The starting design is an antibody Fv set against a helical face of a cyanobacterial late competence development protein of the ComFB family.

Target: MSFINKPVPHYLNAMEQLAIEEIEQQLEKLPKNIAQSINKHEAIAYTLNRLPPLYATTLEGYSWQQQRARETLKDLISKAASWGIKAAQRKRKACSYGSATTF

Starting design: VH: QVQLQETGGGLVQPGASMKLSCKASGFTSTTYDFYWVRQRPGQGLEWVAWIPTDIDGSDYNDKVKGRATITRDTSSNTAYLQMSSLTSEDTAVYYCARQNLTSTYWGQGTTVTVSS VL: DIVLTQTPLTLPVSPGQRATISCRASQSLSGTGSSFLQWYQQKPGQPPKLLVYWASKLASGVPARFSGSGSGTDFTLTIHPVEPEDFATYFCQQLDDFPYTFGGGTKLEIK

The predicted pose of the binder on its target:
């Protein structure tokens, strides 16, 4: 079986879009110089690690998960995003830059 | 079950340095940030230092900035606090805490006494 | 930094009575439905113990006689009825903006 013929798994974490949207909305409310200093990828990673995953394999399941999360997890998503933004803007140690291998 | 154990306290001379350790066990998640929080005799709680386990970064209370270093060893689930130039104002019980959005766990504390 | 001011500093009460402890923030704690304010109990020689998170939610294992309320800048911890084991010092902590500061404490004493 060749790699060309393998089916690609179709599953999405509905929380990813909700978290990213919230982070972007909060960044828009910050002064531009502060928002530009924030490592958005670290903010997203920090935020998602503190939120429940909401995987779905169908569009209906994905939409239901998003609707539930908007109704019941709004405060958690908002605070996780706020914490992620604050964590991602903190100063690193002077000698730690370039020590991490990114994707 | 969750446990935090601090070590490294004791009697130290003014101007000396100290290194505190906090060993965490029983946590099933890496999303609890490490905090050092101190309490001077008869007084309230004062955060000292913070370090997460899943991104780079750390921060310090202004009162200790420049003479404090918080580090972590993720393989042993341990956080450390090093402080230099100690004064009597640093005399306190030092607690290790781990906190996420909904929970905070505390160690029993380790006492640092800076004698004059 | 957000300053949390607790009142009263000392609260004498008798067992069986109602105790009300206030925590006021120097700026509104943001949140659309919940405020990220914690309450802790600390007995002498012991570390703090989490009682309430998000202003009003009881931590696991905390008796129902404890309740938290409030929003914006004004928050309240209520103990009713006060039991003998509740005489301790109580601290609030805000998780809205780093550094996540603590209030100065309120000592609950036997009247």
């Amino acid at each position: 079986m060749s790699f060309i013929n393998k089916p690609v798994p179709h599953y999405l974490n509905a929380m990813e879009q909700l978290a990213i949207e919230e982070i972007e909305q909060q960044l828009e409310k910050l002064p531009k110089n502060i928002a530009q200093s924030i490592n958005k990828h670290e903010a997203i990673a920090y935020t998602l690690n503190r939120l429940p995953p909401l995987y779905a394999t169908t569009l209906e399941g994905y939409s239901w998960q998003q609707q539930r999360a908007r109704e019941t997890l709004k405060d958690l998503i908002s605070k996780a995003a706020s914490w992620g933004i604050k964590a991602a803007q903190r100063k690193r140690k002077a000698c730690s830059y370039g020590s991490a291998t990114t994707f | 079950q969750v446990q935090l154990q601090e070590t490294g306290g004791g009697l130290v001379q003014p101007g000396a340095s100290m290194k505190l350790s906090c060993k965490a066990s029983g946590f099933t998640s890496t999303t609890y940030d490490f905090y050092w929080v101190r309490q001077r005799p008869g007084q309230g709680l004062e955060w000292v230092a913070w370090i997460p386990t899943d991104i780079d970064g750390s921060d310090y209370n202004d009162k200790v900035k420049g003479r404090a270093t918080i580090t972590r060893d993720t393989s042993s689930n341990t956080a450390y606090l090093q402080m230099s130039s100690l004064t009597s104002e640093d005399t306190a019980v030092y607690y290790c805490a781990r906190q996420n959005l909904t929970s905070t766990y505390w160690g029993q504390g380790t006492t640092v006494t800076v004698s004059s | 930094d957000i300053v949390l001011t607790q009142t009263p500093l000392t609260l004498p009460v008798s067992p069986g009575q109602r105790a009300t402890i206030s925590c006021r923030a120097s700026q509104s704690l943001s949140g659309t439905g919940s405020s990220f304010l914690q309450w802790y109990q600390q007995k002498p020689g012991q570390p703090p113990k989490l009682l309430v998170y998000w202003a009003s939610k009881l931590a696991s294992g905390v008796p129902a006689r404890f309740s938290g309320s409030g929003s914006g800048t004004d928050f309240t911890l209520t103990i009713h009825p006060v039991e003998p084991e509740d005489f301790a010092t109580y601290f609030c902590q805000q998780l809205d903006d780093f550094p996540y500061t603590f209030g100065g404490g309120t000592k609950l004493e036997i009247k």

The structures and every shift in binding described here come from computation, not experiment. Binder residues carry H: or L: for the heavy or light chain, target residues have no prefix, and numbering runs sequentially along each chain.

CDR-H1 and CDR-H2 cover Tyr46, Asn49 and Arg50, with H:Asp33 and H:Asp54 both forming salt bridges to the arginine. H:Leu101 of CDR-H3 rests against Leu76, Lys79, Ala80 and Trp83, while the light chain meets the same stretch from Asp75 to Trp83. This design is the first baseline.

Round 1 makes H:L101K and L:D96S. According to the prediction, the variant binds worse than the baseline. It cannot be placed reliably, so only the old contacts offer clues. Lysine brings charge to the leucine's largely nonpolar site, and serine cannot keep L:Asp96's salt bridge to Lys79. Either could be costly.

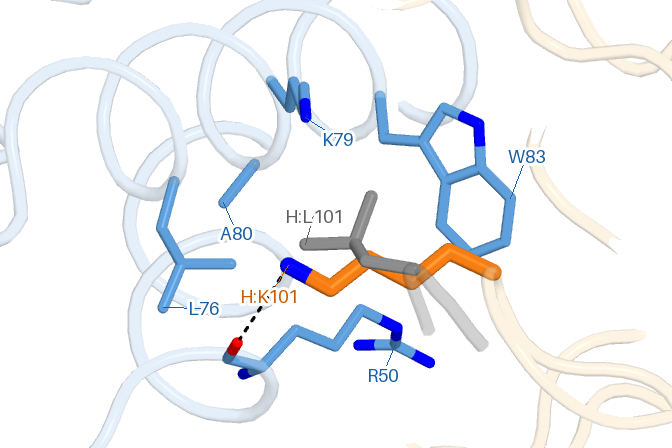
H:L101K near Leu76, Lys79, Ala80 and Trp83, with the old side chain in gray, the new one in orange and target residues in blue. Here and below, any dashes link polar atoms that lie close in one sampled model; the text follows the consensus of the predictions, so the two can differ.

In round 2, with H:D33R and H:D56F, predicted association is strongly disfavored, and again the placement is uncertain. H:Asp33 hydrogen-bonds to Tyr46 and pairs with Arg50, so an arginine there plausibly turns attraction into repulsion. The phenylalanine removes an acid near Glu42, but its own effect is hidden.

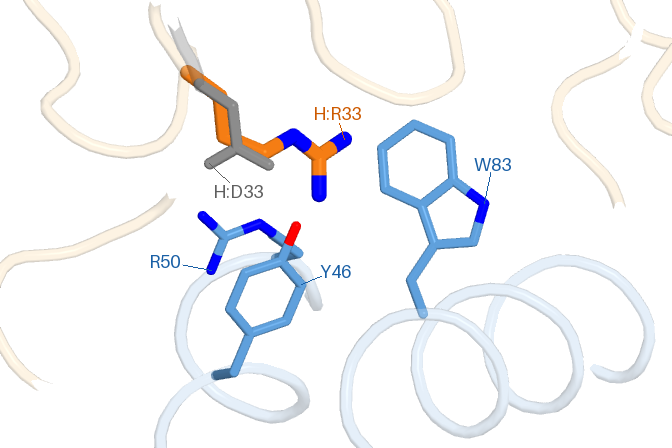
H:D33R near Tyr46, Arg50 and Trp83, with the variant laid onto the earlier pose.

Round 3, H:I55D with L:S34T, is thought to leave the binder less able to bind. No trustworthy pose emerges. H:Ile55 lies against Glu42, Tyr46 and Ala87, where aspartate would offer less nonpolar surface and face another acid. Threonine adds a methyl group beside Asp75, with unknown effect.

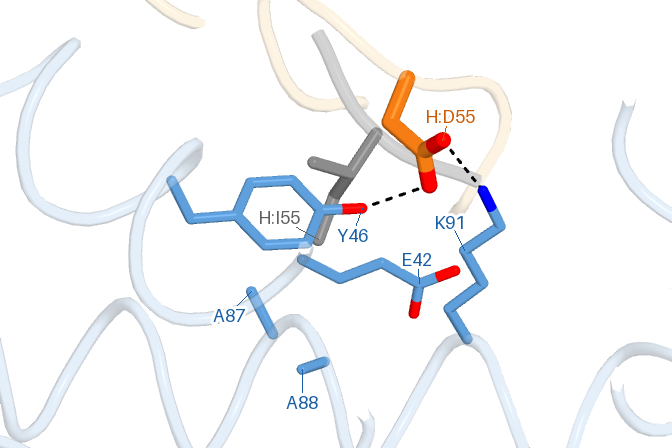
H:I55D with Glu42, Tyr46 and Ala87.

For round 4, H:D56Y with L:F98M, the modelled strength of binding grows. Instead of an acid near Glu42, H:Tyr56 offers a backbone hydrogen bond to Lys93 and contact with Ala100. L:Met98 reaches Arg92, whereas the phenylalanine had no lasting partner. The binder also repositions and loses the L:Asp96 salt bridge to Lys79, so credit is hard to assign. Both changes enter the baseline.

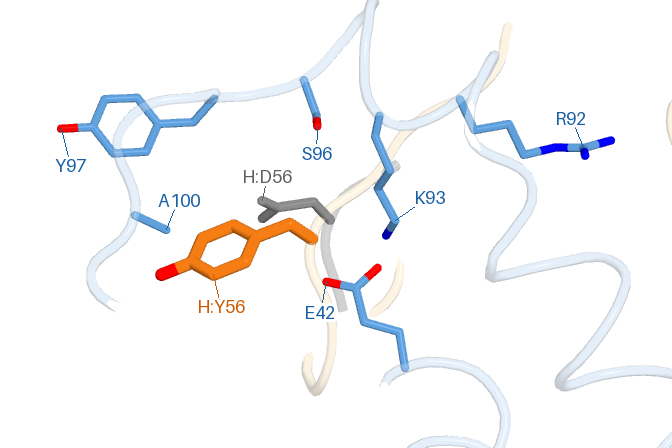
H:D56Y with Glu42, Arg92, Lys93 and Ala100.

Round 5 adds L:G33H and L:Y100L, and the variant wins on predicted affinity. Both old residues only graze the target in the current baseline. L:His33 now makes a backbone hydrogen bond to Asp75, and L:Leu100 settles against Trp83, a natural partner for a nonpolar side chain. The binder moves again, bringing H:Leu101 onto Leu76 and L:Ser30 into a hydrogen bond with Lys79. The pair is carried forward.

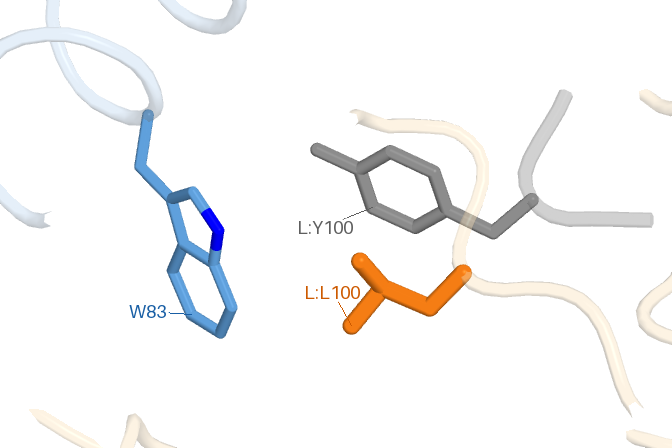
L:Y100L beside Trp83.

Round 6 tries H:D54T and H:D59N, and binding drops sharply, per the model. Threonine gives up H:Asp54's hydrogen bond to Asn49 and salt bridge to Arg50, while asparagine loses H:Asp59's contact with Arg90. The L:Asp97 salt bridge to Lys86 goes too. Removing two acids from beside arginines is the likely trouble.

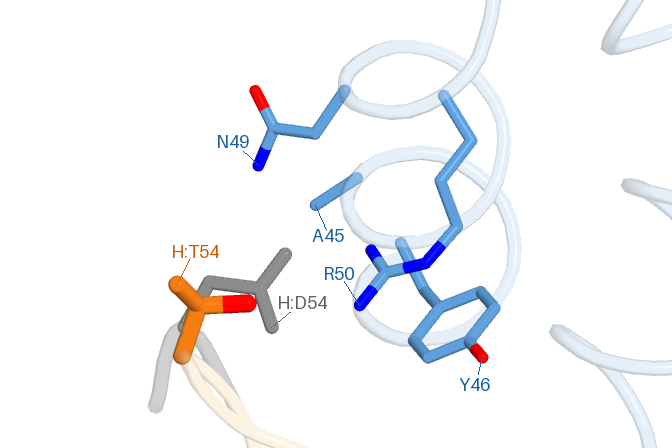
H:D54T with Tyr46, Asn49 and Arg50.

Round 7 pairs H:N100L with L:S34R, and the prediction is that it binds worse than the baseline. The leucine loses the asparagine's faint contact with Trp83. L:Arg34 gains a salt bridge to Asp75 and a hydrogen bond to the Thr72 backbone, but L:Ser30 and L:Thr32 lose their bonds to Lys79 and Asp75. A new salt bridge does not guarantee a net gain.

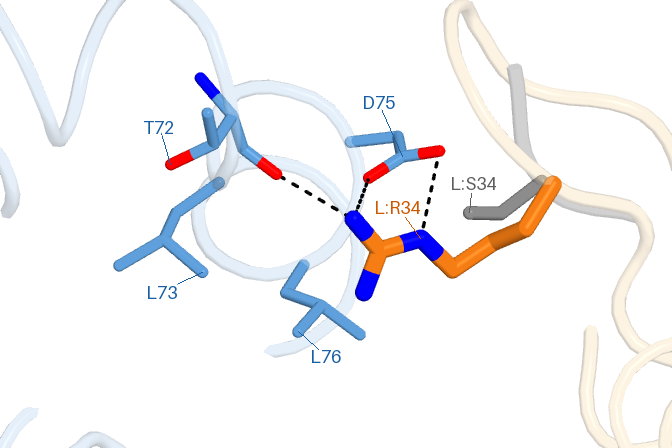
L:S34R with Thr72, Asp75 and Leu76.

In round 8, H:L101K with L:D96N, computed association is heavily disfavored. The lysine leaves the leucine's site around Leu76, Ala80 and Trp83 and merely brushes Arg50. L:Asn96 still hydrogen-bonds to Lys79, but without the aspartate's charge pairing. As in round 1, nonpolar contact and a salt bridge are given up together, so their costs cannot be separated.

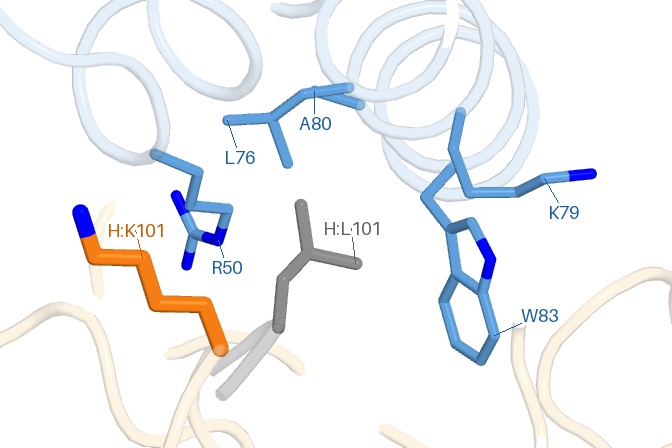
H:L101K with Arg50, Leu76, Lys79, Ala80 and Trp83.

Round 9, H:G57S with L:M98F, is expected to leave the binder better able to bind. Where glycine hardly reached Arg90, H:Ser57 hydrogen-bonds to the backbones of Ala87 and Arg90. The restored L:Phe98 keeps methionine's contacts with Trp83 and Lys86 and adds Arg90, though a backbone bond to Lys86 goes. Both plausibly secure the end of this helix, and both join the baseline.

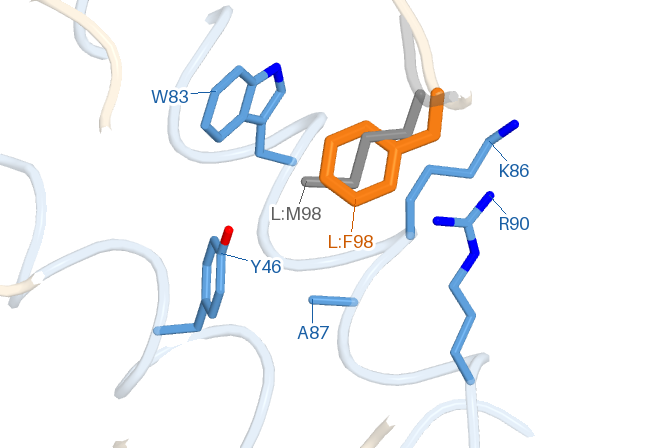
L:M98F with Trp83, Lys86, Ala87 and Arg90.

For round 10, H:Y56D with H:S103A, the predicted strength of binding persists. Aspartate loses the tyrosine's contact with Arg92 and bond to the Lys93 backbone, while neither residue at H:103 engages the target. The contacts don't explain the tie, which suggests that the tyrosine is dispensable here. The baseline stays.

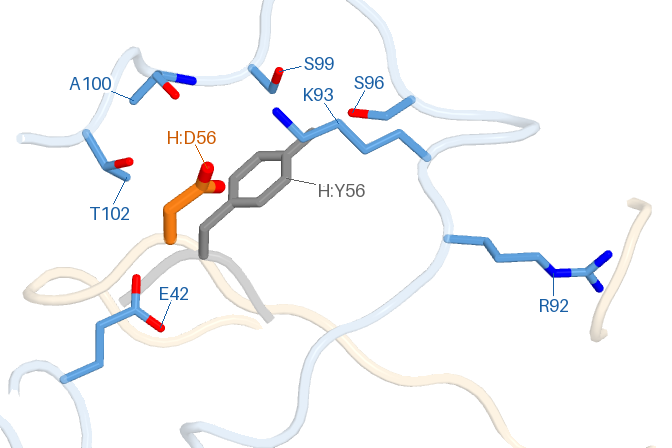
H:Y56D with Glu42, Arg92, Lys93 and Ser99.

Round 11 combines H:Y56D with L:S34R and ties on modelled affinity, so neither is kept. The tyrosine's contacts vanish again, along with several to Arg90. L:Arg34 keeps serine's hold on Asp75 and adds a bond to the Thr72 backbone. Gains may offset losses, but this second tie also argues against crediting round 4 to the tyrosine alone.

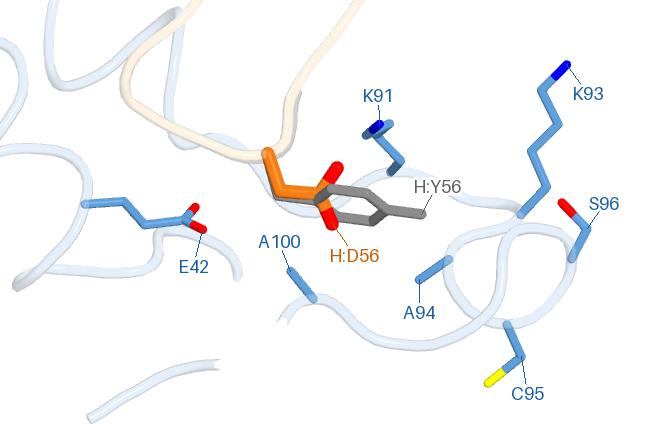
H:Y56D with Glu42, Lys93 and Ala100.

Round 12 tries H:I55K and L:S30G, and computed binding drops steeply. Lysine keeps none of the isoleucine's contacts with Glu42, Tyr46 and Ala87, and glycine has no hydroxyl to offer Lys79. The binder shifts and H:Asp54 loses Asn49. Taken with round 3, this suggests that H:55 suits neither charge, though both rounds include a second change.

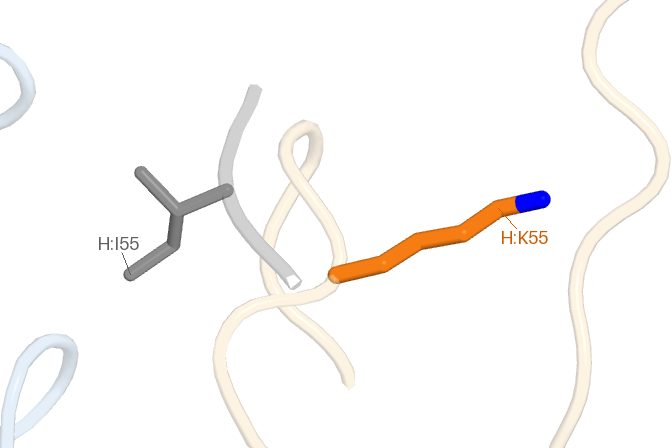
H:I55K, with the old binder laid onto the new pose and no target residue close enough to draw.

Round 13 makes L:H33S and L:S34R. According to the prediction, it binds no differently, and the baseline stands. Both positions keep their backbone bonds to Asp75, L:Ser33 adds another hydrogen bond there, and L:Arg34 again reaches Thr72, while contacts with Leu76 and Arg90 slip elsewhere. Two ties with this arginine make H:N100L the likelier culprit in round 7, although the baselines differ.

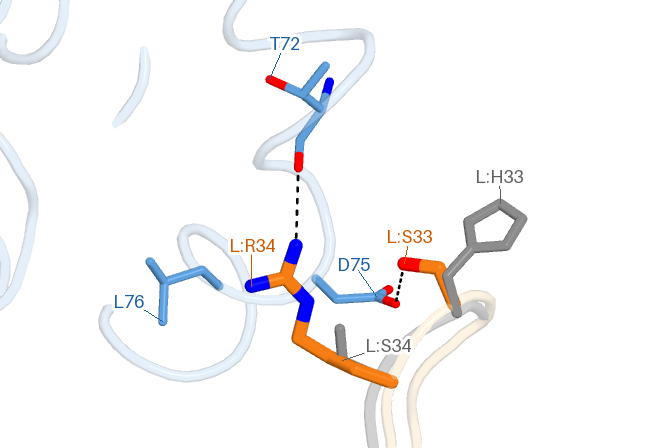
L:S34R and L:H33S with Thr72, Asp75 and Leu76.

In round 14, with H:L101F and L:F98R, predicted association falls far below the baseline. H:Phe101 keeps the leucine's partners and also touches Arg50 and Lys79. L:Arg98 retains only Trp83, losing Lys86 and Arg90, and CDR-H2 loses contacts with Arg90 and Arg92. Repulsion from these basic residues is plausible, but the larger ring at H:101 may also fit poorly.

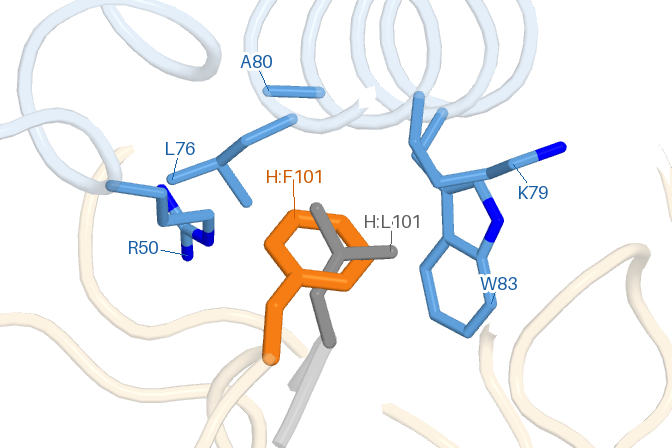
H:L101F with Arg50, Leu76, Lys79, Ala80 and Trp83.

Round 15, H:T31Y with L:H33N, is thought to leave the binder just as able to bind. Tyrosine trades threonine's contact with Arg50 for one with Asn49. Asparagine keeps the backbone bond to Asp75, which probably explains why several side chains serve at L:33. Neither change is adopted.

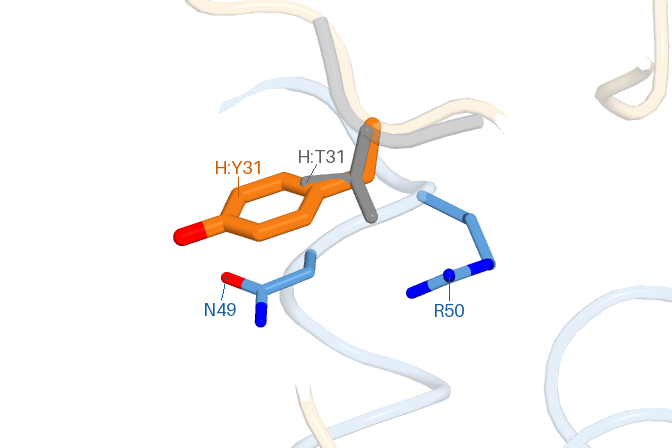
H:T31Y with Asn49 and Arg50.

The best design is therefore the one from round 9, carrying H:D56Y, H:G57S, L:G33H and L:Y100L, with L:98 back to phenylalanine. It is predicted to bind far better than the start, and its interface is modelled with confidence.

Final design: VH: QVQLQETGGGLVQPGASMKLSCKASGFTSTTYDFYWVRQRPGQGLEWVAWIPTDIYSSDYNDKVKGRATITRDTSSNTAYLQMSSLTSEDTAVYYCARQNLTSTYWGQGTTVTVSS VL: DIVLTQTPLTLPVSPGQRATISCRASQSLSGTHSSFLQWYQQKPGQPPKLLVYWASKLASGVPARFSGSGSGTDFTLTIHPVEPEDFATYFCQQLDDFPLTFGGGTKLEIK

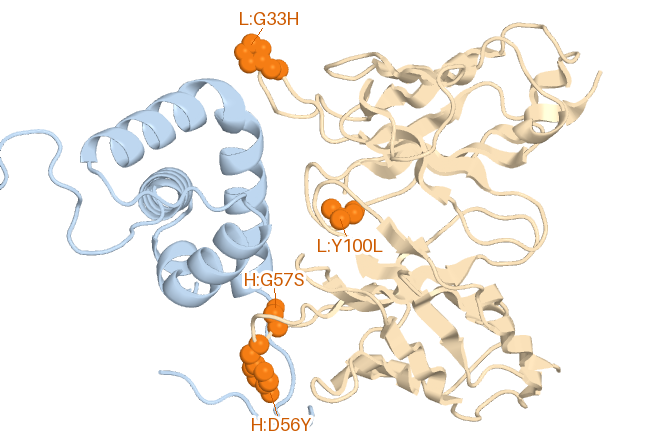
The whole final complex, with the target in pale blue, the binder in pale orange and side chains that differ from the start as orange spheres.

Since every round pairs two changes, preferences at single positions are inferences. The predictions favor acids facing the target's basic residues: H:Asp33 and H:Asp54 at Arg50, H:Asp59 at Arg90, L:Asp96 at Lys79 and L:Asp97 at Lys86. They favor nonpolar side chains between these, with H:Ile55 against Tyr46 and Ala87, H:Leu101 against Leu76, Ala80 and Trp83, and L:Phe98 and L:Leu100 around Trp83. Small hydroxyl side chains suit H:57, by the Ala87 and Arg90 backbones, and L:30, by Lys79. CDR-L1 holds Asp75 largely through backbone bonds, and L:33, L:34, H:31 and H:56 appear to allow some variety. What the predictions discourage is neutralizing or reversing the paired acids, or putting charge at H:55, H:101 or L:98.